User: The target is a spore coat U domain-containing protein from Geminicoccus, possibly a single domain of it. Where does my 75-residue minibinder sit on it?

Target sequence: MNWPWPIMLGVAVLLAGGGPARAGCGVQIAALSFGVIDTARTNQATGKVTIRCDEPQTVQVGLSAGGGGVERRLAGPGRDVIPYFVFAAPGGMLPWGDGAVIGPPVAATLDGSAAVDLPAYGVIPPVPGTQPGTYADSLLVTIIF

Starting binder: MIEVDYTRIETDEELREAVERAAPDAVRIIGGEADDARGRGSYRAERADGESVRFTVPLEKMFDFLLDLQRAMAR

Predicted structure:
Amino acid sequence: MNWPWPIMLGVAVLLAGGGPARAGCGVQIAALSFGVIDTARTNQATGKVTIRCDEPQTVQVGLSAGGGGVERRLAGPGRDVIPYFVFAAPGGMLPWGDGAVIGPPVAATLDGSAAVDLPAYGVIPPVPGTQPGTYADSLLVTIIF
Amino acid sequence: MIEVDYTRIETDEELREAVERAAPDAVRIIGGEADDARGRGSYRAERADGESVRFTVPLEKMFDFLLDLQRAMAR
């Protein structure tokens, strides 16, 4: 009998701020990390974008499509990929995007002093047959004033 | 709002056909909900004329439908 391989998927999504900080706003990032996933079931992870501005305002916060360009894909060894989603609400099905195909940006209302936390809810659907390895993607965080 | 019912899709071919019908009507996705109790979910999209459309699909097809729809909308 062949041994079933445990699938060691180290999955991380890097979130990076785009462009220079505009007058009085800063961004802090906690990455989406799925850790070791079970390819037979849905896997979840939480990241966070924290925004602080020194003046009251409402901004839109966009997440790029990542390396896949039209959908979110984690790149692994060789040409292996697995799909993933990023939602703005727990249990939500509306993808967090930048207003293009992926999905809309998320609004953040700043009071001029307090930080606003925008949780990012990552989902990897079942991906049976995925080869072991490390899978990753990078998303650009953009603030739209 | 326009309602479109794809809750009867079962096969990959039926999913592909549903996505092909949905993609021309969708400029961008503006809503998404799951209804676990009913075993279904929906996505709302904005049409080119500004009117909304809602596509209702089986719950187990939601991720596949979304992924395929996004790919089709980008073409």

Reply: It sits on a largely hydrophobic patch of strands and loops. None of these binders has been made or assayed, so all structures and outcomes are computed predictions.

The binder's second helix supplies most contacts. Its Phe63 lies against target Phe85, Phe87, Met93, Val123 and Pro125, and its Leu66 against target Phe85 and Pro95. Binder Gln70 hydrogen-bonds to the backbone of target Ile102, binder Arg71 forms a salt bridge with target Glu71, and binder Tyr43 and Met62 rest on target Met93.

User: What happens with binder replacements glycine 32 to alanine, leucine 67 to valine and methionine 73 to isoleucine?

Reply: Computed binding goes up, and this design becomes the incumbent, the base for further replacements. On the binder's second strand, Ala32 settles against target Met93 and Leu94, which glycine only grazes. Val67 keeps target Glu71 and Phe85 but gives up Pro83, while Ile73 stays on target Val101. Binder Tyr43 gains a hydrogen bond to the target's Met93 backbone, and binder Ala74 reaches target Val101. Alanine's methyl may fill a small gap, though no replacement is isolated.

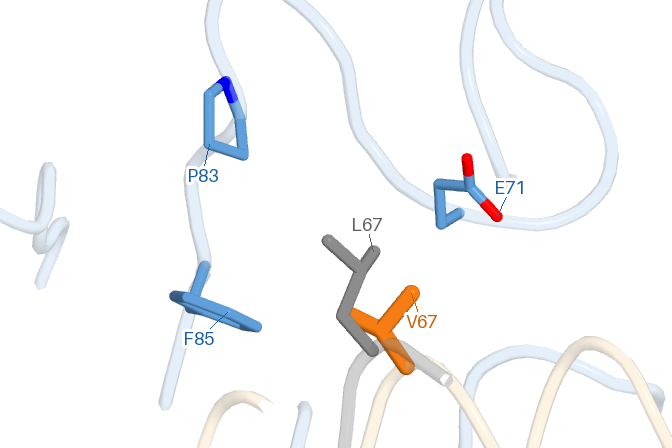
Leucine 67 to valine, with the old side chain gray, the new one orange, and target Glu71, Pro83 and Phe85 blue. Here and below, any dashes link polar atoms that lie close in one sampled model; a bond that most other predictions lack is treated as absent in the text.

User: What about tyrosine 6 to leucine, serine 42 to threonine and aspartate 68 to phenylalanine?

Reply: This round comes out ahead in the prediction, and all three carry forward. Binder positions 6 and 68 have no lasting target contact before or after, and Thr42, on the third strand, newly brushes target Met93. That methionine gains binder Leu59 as a neighbor and loses binder Phe63. These shifts do not clearly explain the gain.

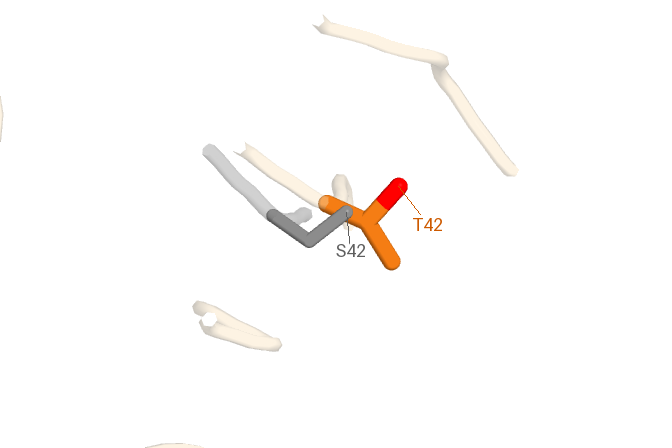
Serine 42 to threonine, with no target residue near enough to draw.

User: And valine 27 to alanine, alanine 32 to leucine and tyrosine 43 to glutamine?

Reply: They are predicted to diminish binding sharply, and the variant cannot be placed reliably. In the incumbent, which stays, Val27 skims target Ala100, while Ala32 and Tyr43 both meet target Met93. Leucine may crowd that spot, and glutamine offers no ring for the methionine to lie against.

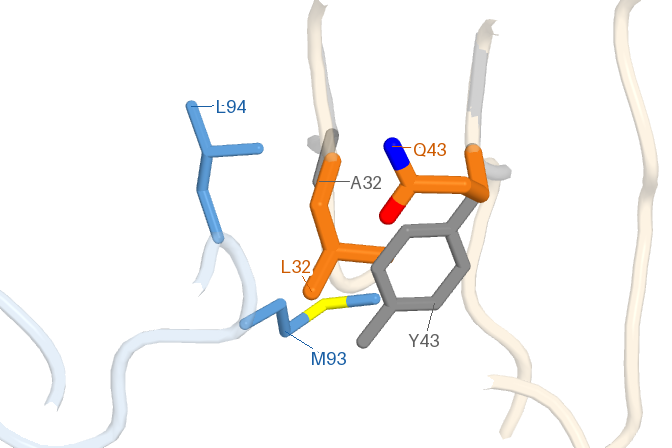
Alanine 32 to leucine and tyrosine 43 to glutamine, overlaid on the earlier pose beside target Met93 and Leu94.

User: How do glycine 31 to glutamate, leucine 59 to isoleucine and leucine 66 to phenylalanine fare?

Reply: They come out far behind in the prediction, with no dependable arrangement. The incumbent's Gly31 lightly touches target Leu94, its loop residue Leu59 meets target Met93, and its Leu66 covers target Phe85 and Pro95. A charge beside a greasy loop or an oversized ring could be responsible.

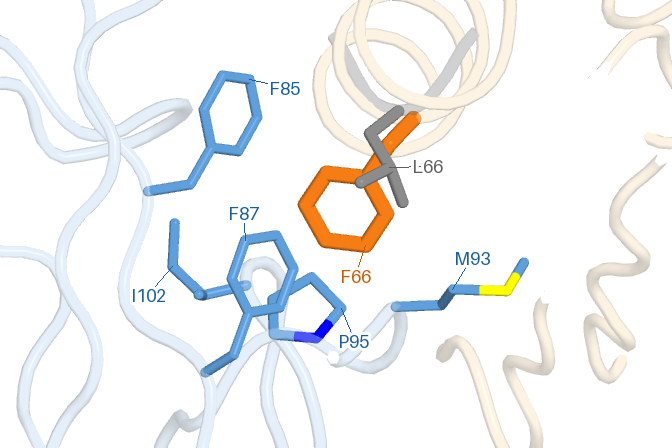
Leucine 66 to phenylalanine, overlaid on the earlier pose among target Phe85, Phe87, Met93, Pro95 and Ile102.

User: What follows from glutamate 33 to phenylalanine, tyrosine 43 to leucine and isoleucine 73 to leucine?

Reply: Computed binding goes down steeply, and the new contacts are uncertain. Beforehand, binder Glu33 grazes target Met93, binder Tyr43 holds that residue and bonds to its backbone, and binder Ile73 touches target Val101. Leucine at 43 has neither a ring nor a side-chain donor, so hydrophobicity alone may not suffice there.

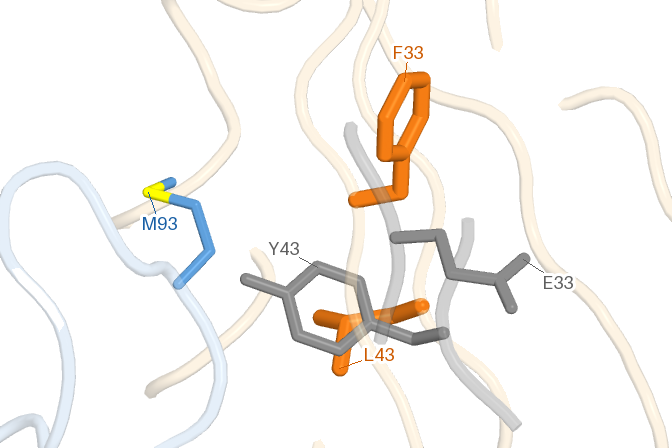
Tyrosine 43 to leucine and glutamate 33 to phenylalanine, beside target Met93.

User: What about glutamate 33 to tryptophan with arginine 71 to lysine?

Reply: The pair is expected to reduce affinity greatly, and no trustworthy complex emerges. The incumbent's Arg71 leans on target Val70 and pairs with target Glu71. Lysine keeps the charge but lacks arginine's broad, flat tip. Alternatively, binder position 33, at the edge of target Met93, may not accommodate a ring, which would also fit the previous round.

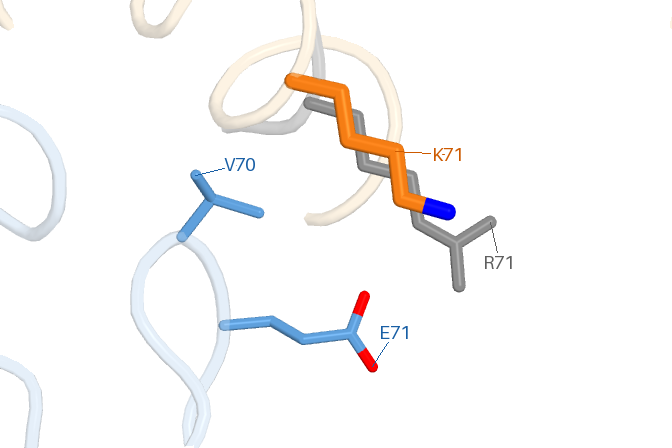
Arginine 71 to lysine, beside target Val70 and Glu71.

User: And phenylalanine 63 to lysine, leucine 66 to threonine and glutamine 70 to phenylalanine?

Reply: This variant is far inferior by the score and has no reliable placement. Binder positions 63 and 66 ordinarily cover the nonpolar surface around target Phe85, where burying charged or polar groups is probably costly. Phenylalanine at 70 also cannot reproduce glutamine's hydrogen bond to target Ile102.

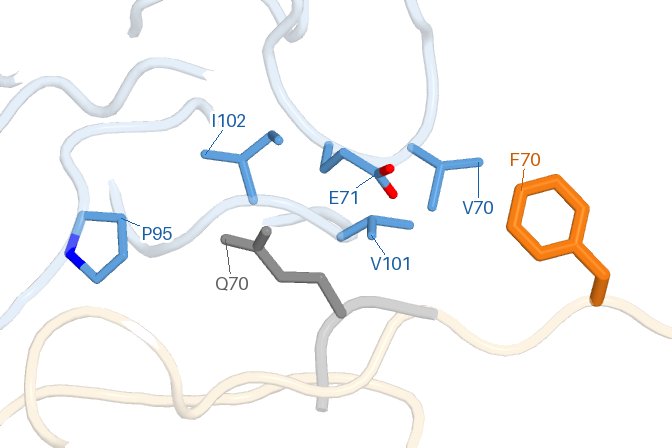
Glutamine 70 to phenylalanine, overlaid on the earlier pose near target Val70, Glu71, Pro95, Val101 and Ile102.

User: How about tyrosine 43 to phenylalanine, methionine 62 to glycine and arginine 71 to tyrosine?

Reply: Predicted binding falls a long way, leaving the geometry unresolved. The binder gives up the hydroxyl that can bond to target Met93, a side chain resting on that same residue, and the charge that pairs with target Glu71. Glycine may also loosen the helix. These effects cannot be separated here.

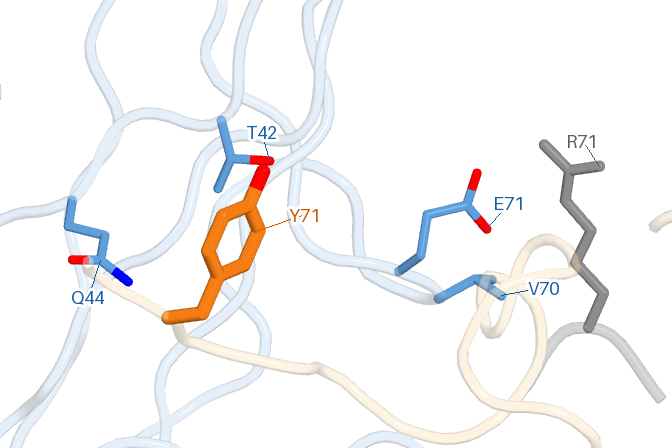
Arginine 71 to tyrosine, overlaid on the earlier pose near target Thr42, Gln44, Val70 and Glu71.

User: What do leucine 59 to aspartate, phenylalanine 63 to alanine and leucine 66 to proline do?

Reply: They are predicted to diminish binding severely, with no convincing fit. The original side chains cover target Met93, Phe85, Phe87 and their neighbors. Aspartate brings charge, alanine removes bulk and proline tends to break helices, so both interface and fold may suffer.

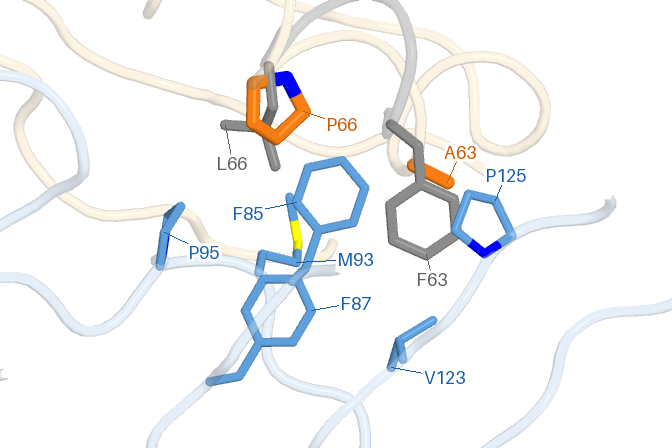
Phenylalanine 63 to alanine and leucine 66 to proline, overlaid on the earlier pose against target Phe85, Phe87, Met93, Pro95, Val123 and Pro125.

User: And isoleucine 29 to valine, tyrosine 43 to tryptophan and glutamine 70 to methionine?

Reply: Together they land far behind in the prediction, without a settled position. The incumbent's Ile29 skims target Leu94, Val101, Ile102 and Pro104, while its Tyr43 and Gln70 bond to the target backbone at Met93 and Ile102. Tryptophan retains a ring and a donor, whereas methionine lacks glutamine's amide, so position 70 is a plausible cause, as is the shortening at 29.

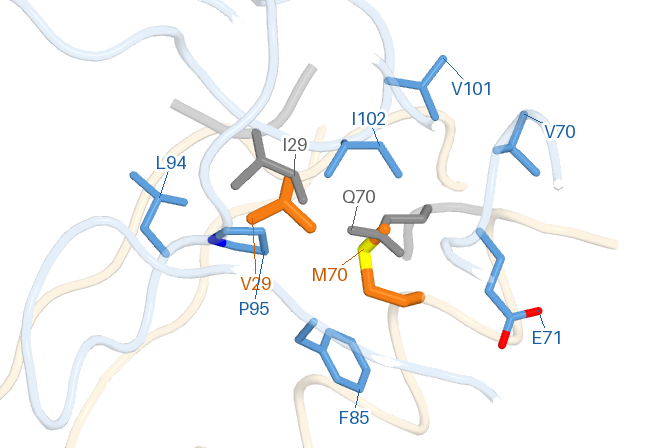
Glutamine 70 to methionine and isoleucine 29 to valine, near target residues including Leu94, Val101 and Ile102.

User: What about methionine 62 to asparagine with glutamine 70 to alanine?

Reply: Computed binding goes down, so the incumbent stays. Binder Asn62 only grazes target Met93, where methionine makes full contact. Binder Ala70 touches target Glu71 instead of Val101 and Ile102, and the hydrogen bond disappears. Binder Tyr43 loses its bond too, and target Val101 trades binder Ile73 and Ala74 for Arg28. The interface seems to slip.

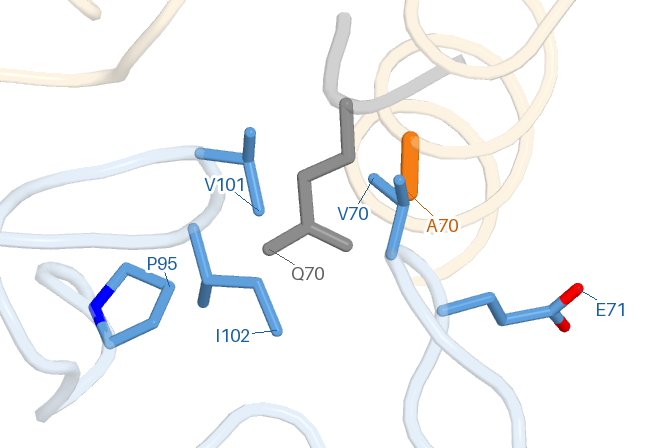
Glutamine 70 to alanine, near target Val70, Glu71, Pro95, Val101 and Ile102.

User: How does alanine 32 to lysine with phenylalanine 63 to alanine fare?

Reply: It is expected to reduce affinity drastically, and its contacts cannot be assigned. Lysine puts a long, charged chain where alanine meets target Met93 and Leu94. Removing the ring at binder position 63 probably uncovers target Phe85, Phe87, Val123 and Pro125.

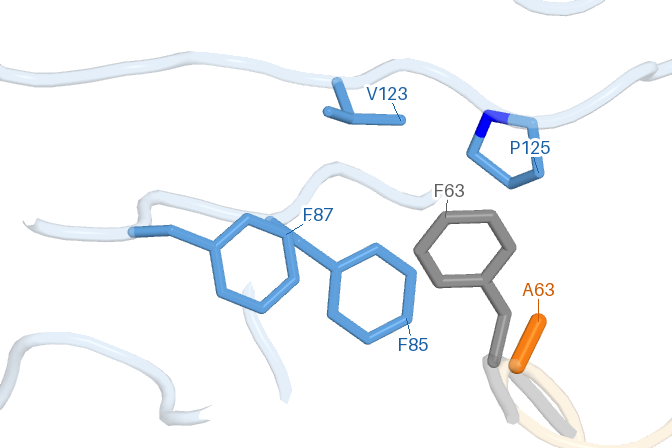
Phenylalanine 63 to alanine, overlaid on the earlier pose against target Phe85, Phe87, Val123 and Pro125.

User: And alanine 37 to glutamate with tyrosine 43 to tryptophan?

Reply: This pair is predicted to boost binding and gives the new incumbent. Binder loop position 37 makes no steady contact either way. Trp43, like tyrosine, lies on target Met93 and bonds to its backbone, and the wider ring may cover it better, though Glu37 could contribute. Tryptophan is evidently tolerated, which points to its companions at 29 and 70 in the earlier loss.

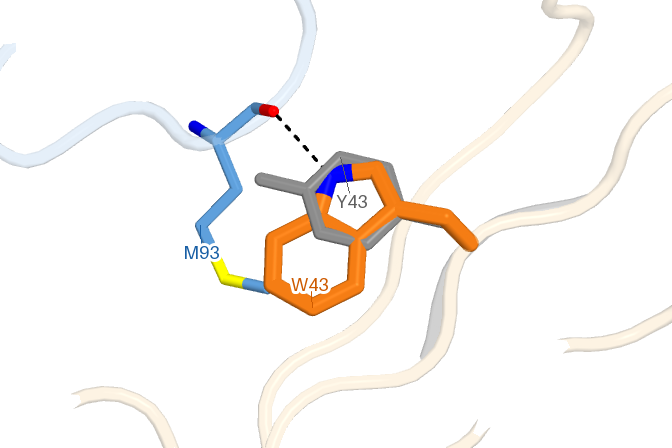
Tyrosine 43 to tryptophan, beside target Met93.

User: What about arginine 8 to glutamate, arginine 40 to proline and alanine 45 to valine?

Reply: Computed binding is essentially unchanged, and they are not kept. Binder position 8 lies in a loop and the others in the third strand, and none engages the target before or after.

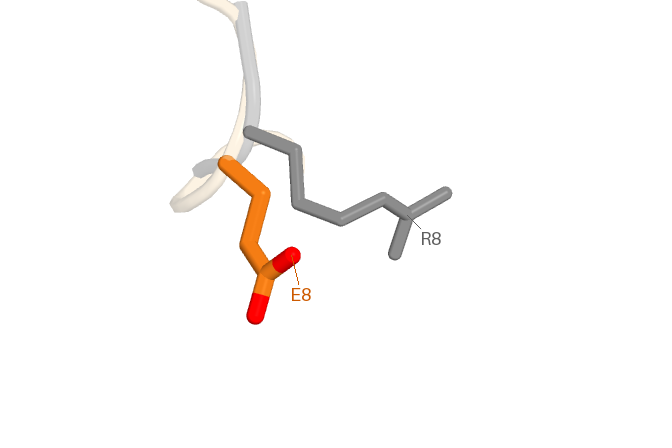
Arginine 8 to glutamate, with no target residue near enough to draw.

User: What comes of alanine 32 to isoleucine with methionine 62 to lysine?

Reply: By the score, the result is far inferior. Binder Ile32 still meets target Met93 and Leu94, but Lys62 leaves that methionine and bonds to the backbone of target Gly91 and Gly92. Binder Gln70 loses target Val101 and its bond to Ile102, and binder Val67 loses target Glu71. The new hydrogen bonds apparently fail to repay the disruption further along the helix.

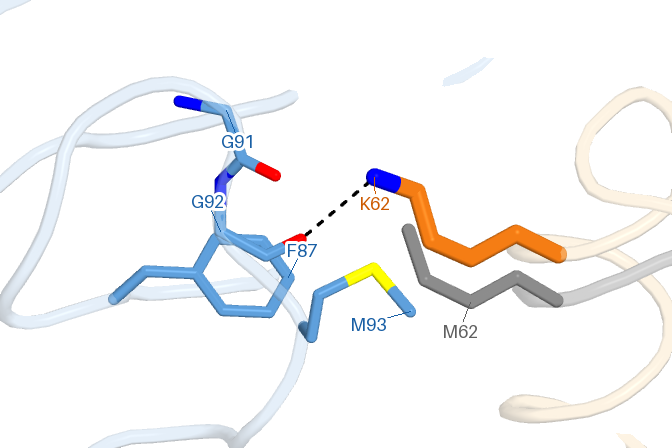
Methionine 62 to lysine, near target Phe87, Gly91, Gly92 and Met93.

User: And arginine 40 to proline, arginine 44 to glutamate and alanine 45 to valine?

Reply: They come out far behind in the prediction. None of these strand positions holds the target in either design, yet binder Leu66, Val67 and Gln70 lose target Pro95, Glu71 and Val101 respectively. Binder Ile29 gains target Pro95 and a backbone bond with Ile102. Since Pro40 and Val45 also appear in the neutral round, suspicion falls on Glu44 in this combination, perhaps acting through the fold.

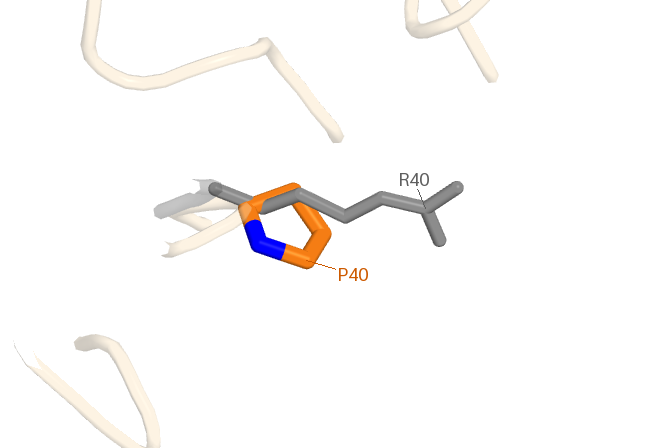
Arginine 40 to proline, with no target residue near enough to draw.

User: How about isoleucine 29 to valine with alanine 74 to glutamate?

Reply: Expected affinity drops steeply, and no credible complex results. The incumbent's Ile29 brushes target Leu94 and the loop from Val101 to Pro104, while its Ala74 sits against target Val70 and Val101. Glutamate probably suits those valines poorly, but both variants carrying Val29 do badly, so either replacement could matter.

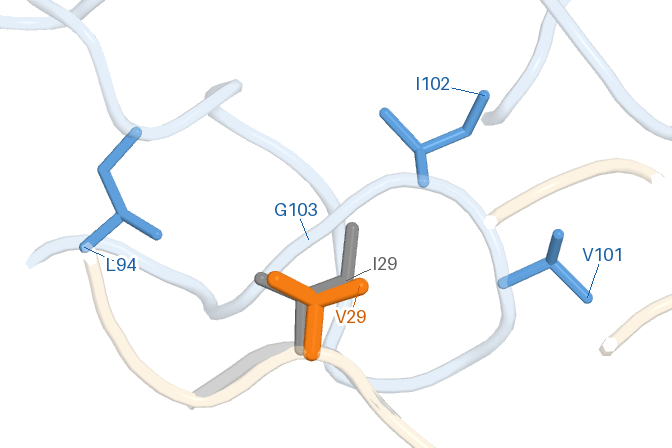
Isoleucine 29 to valine, overlaid on the earlier pose near target Leu94, Val101, Ile102 and Gly103.

User: And alanine 34 to aspartate with phenylalanine 63 to isoleucine?

Reply: Computed binding goes down heavily. On the binder's second strand, Asp34 keeps alanine's contact with target Met93 but sets a charge against it. Binder Ile63 retains target Phe85 and Pro125 while losing Phe87 and Val123, suggesting that it cannot span the patch as a ring does. Binder Gln70 also loses its bond to target Ile102, although binder Arg28 gains one to target Ala100.

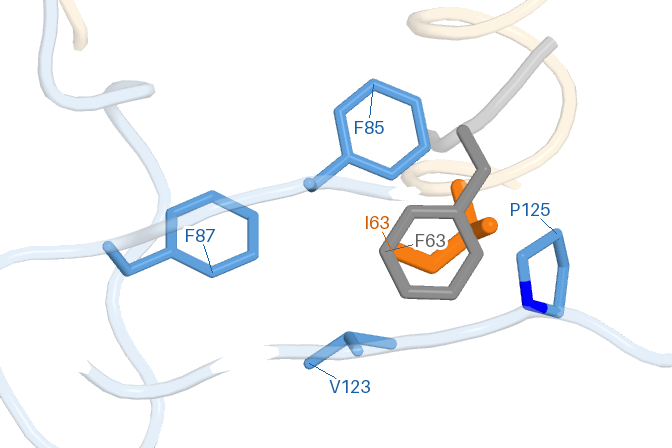
Phenylalanine 63 to isoleucine, against target Phe85, Phe87, Val123 and Pro125.

User: Which design is best overall?

Reply: It is the incumbent from round thirteen: MIEVDLTRIETDEELREAVERAAPDAVRIIGAEADDERGRGTWRAERADGESVRFTVPLEKMFDFLVFLQRAIAR

It carries Ala32, Val67 and Ile73 from round one, Leu6, Thr42 and Phe68 from round two, and Glu37 and Trp43 from round thirteen. It is far superior to the start by the score, and its interface is predicted with confidence.

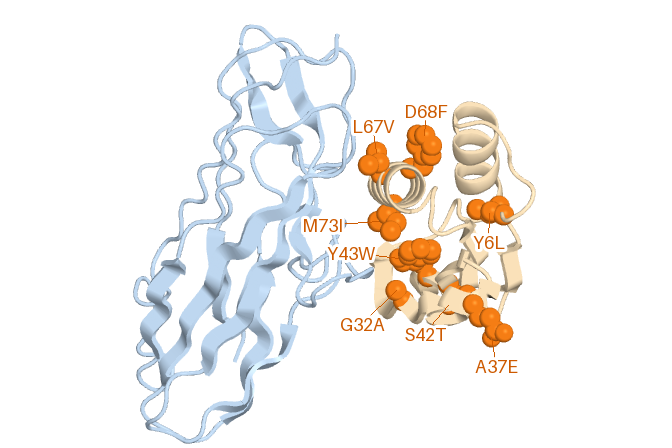
The whole final complex, with the target pale blue, the binder pale orange and side chains that differ from the start as orange spheres.

User: What does this target want from a binder?

Reply: The predictions favor a hydrophobic helix face with well-placed polar anchors, though grouped replacements make each preference an inference. Binder Phe63 spreads its ring over target Phe85, Phe87, Val123 and Pro125, supported by the binder's aliphatic Leu66 and Val67. Gln70 supplies an amide for the backbone of target Ile102, and Arg71 a positive charge for target Glu71. Nonpolar Ile73 and small Ala74 cover the nearby target valines.

Around target Met93, they favor a nonpolar enclosure from the binder: alanines at 32 and 34, Leu59, Met62, and a ring that can donate a hydrogen bond at 43, with tryptophan in the best design.

They disfavor designs that put charge on these hydrophobic contacts, add bulk at binder positions 32 or 33, shorten Ile29, remove the ring at 63 or the amide at 70, or place glycine or proline in the contacting helix. Even reversing a charge outside the interface, as at binder Arg44, may carry a large cost in predicted binding.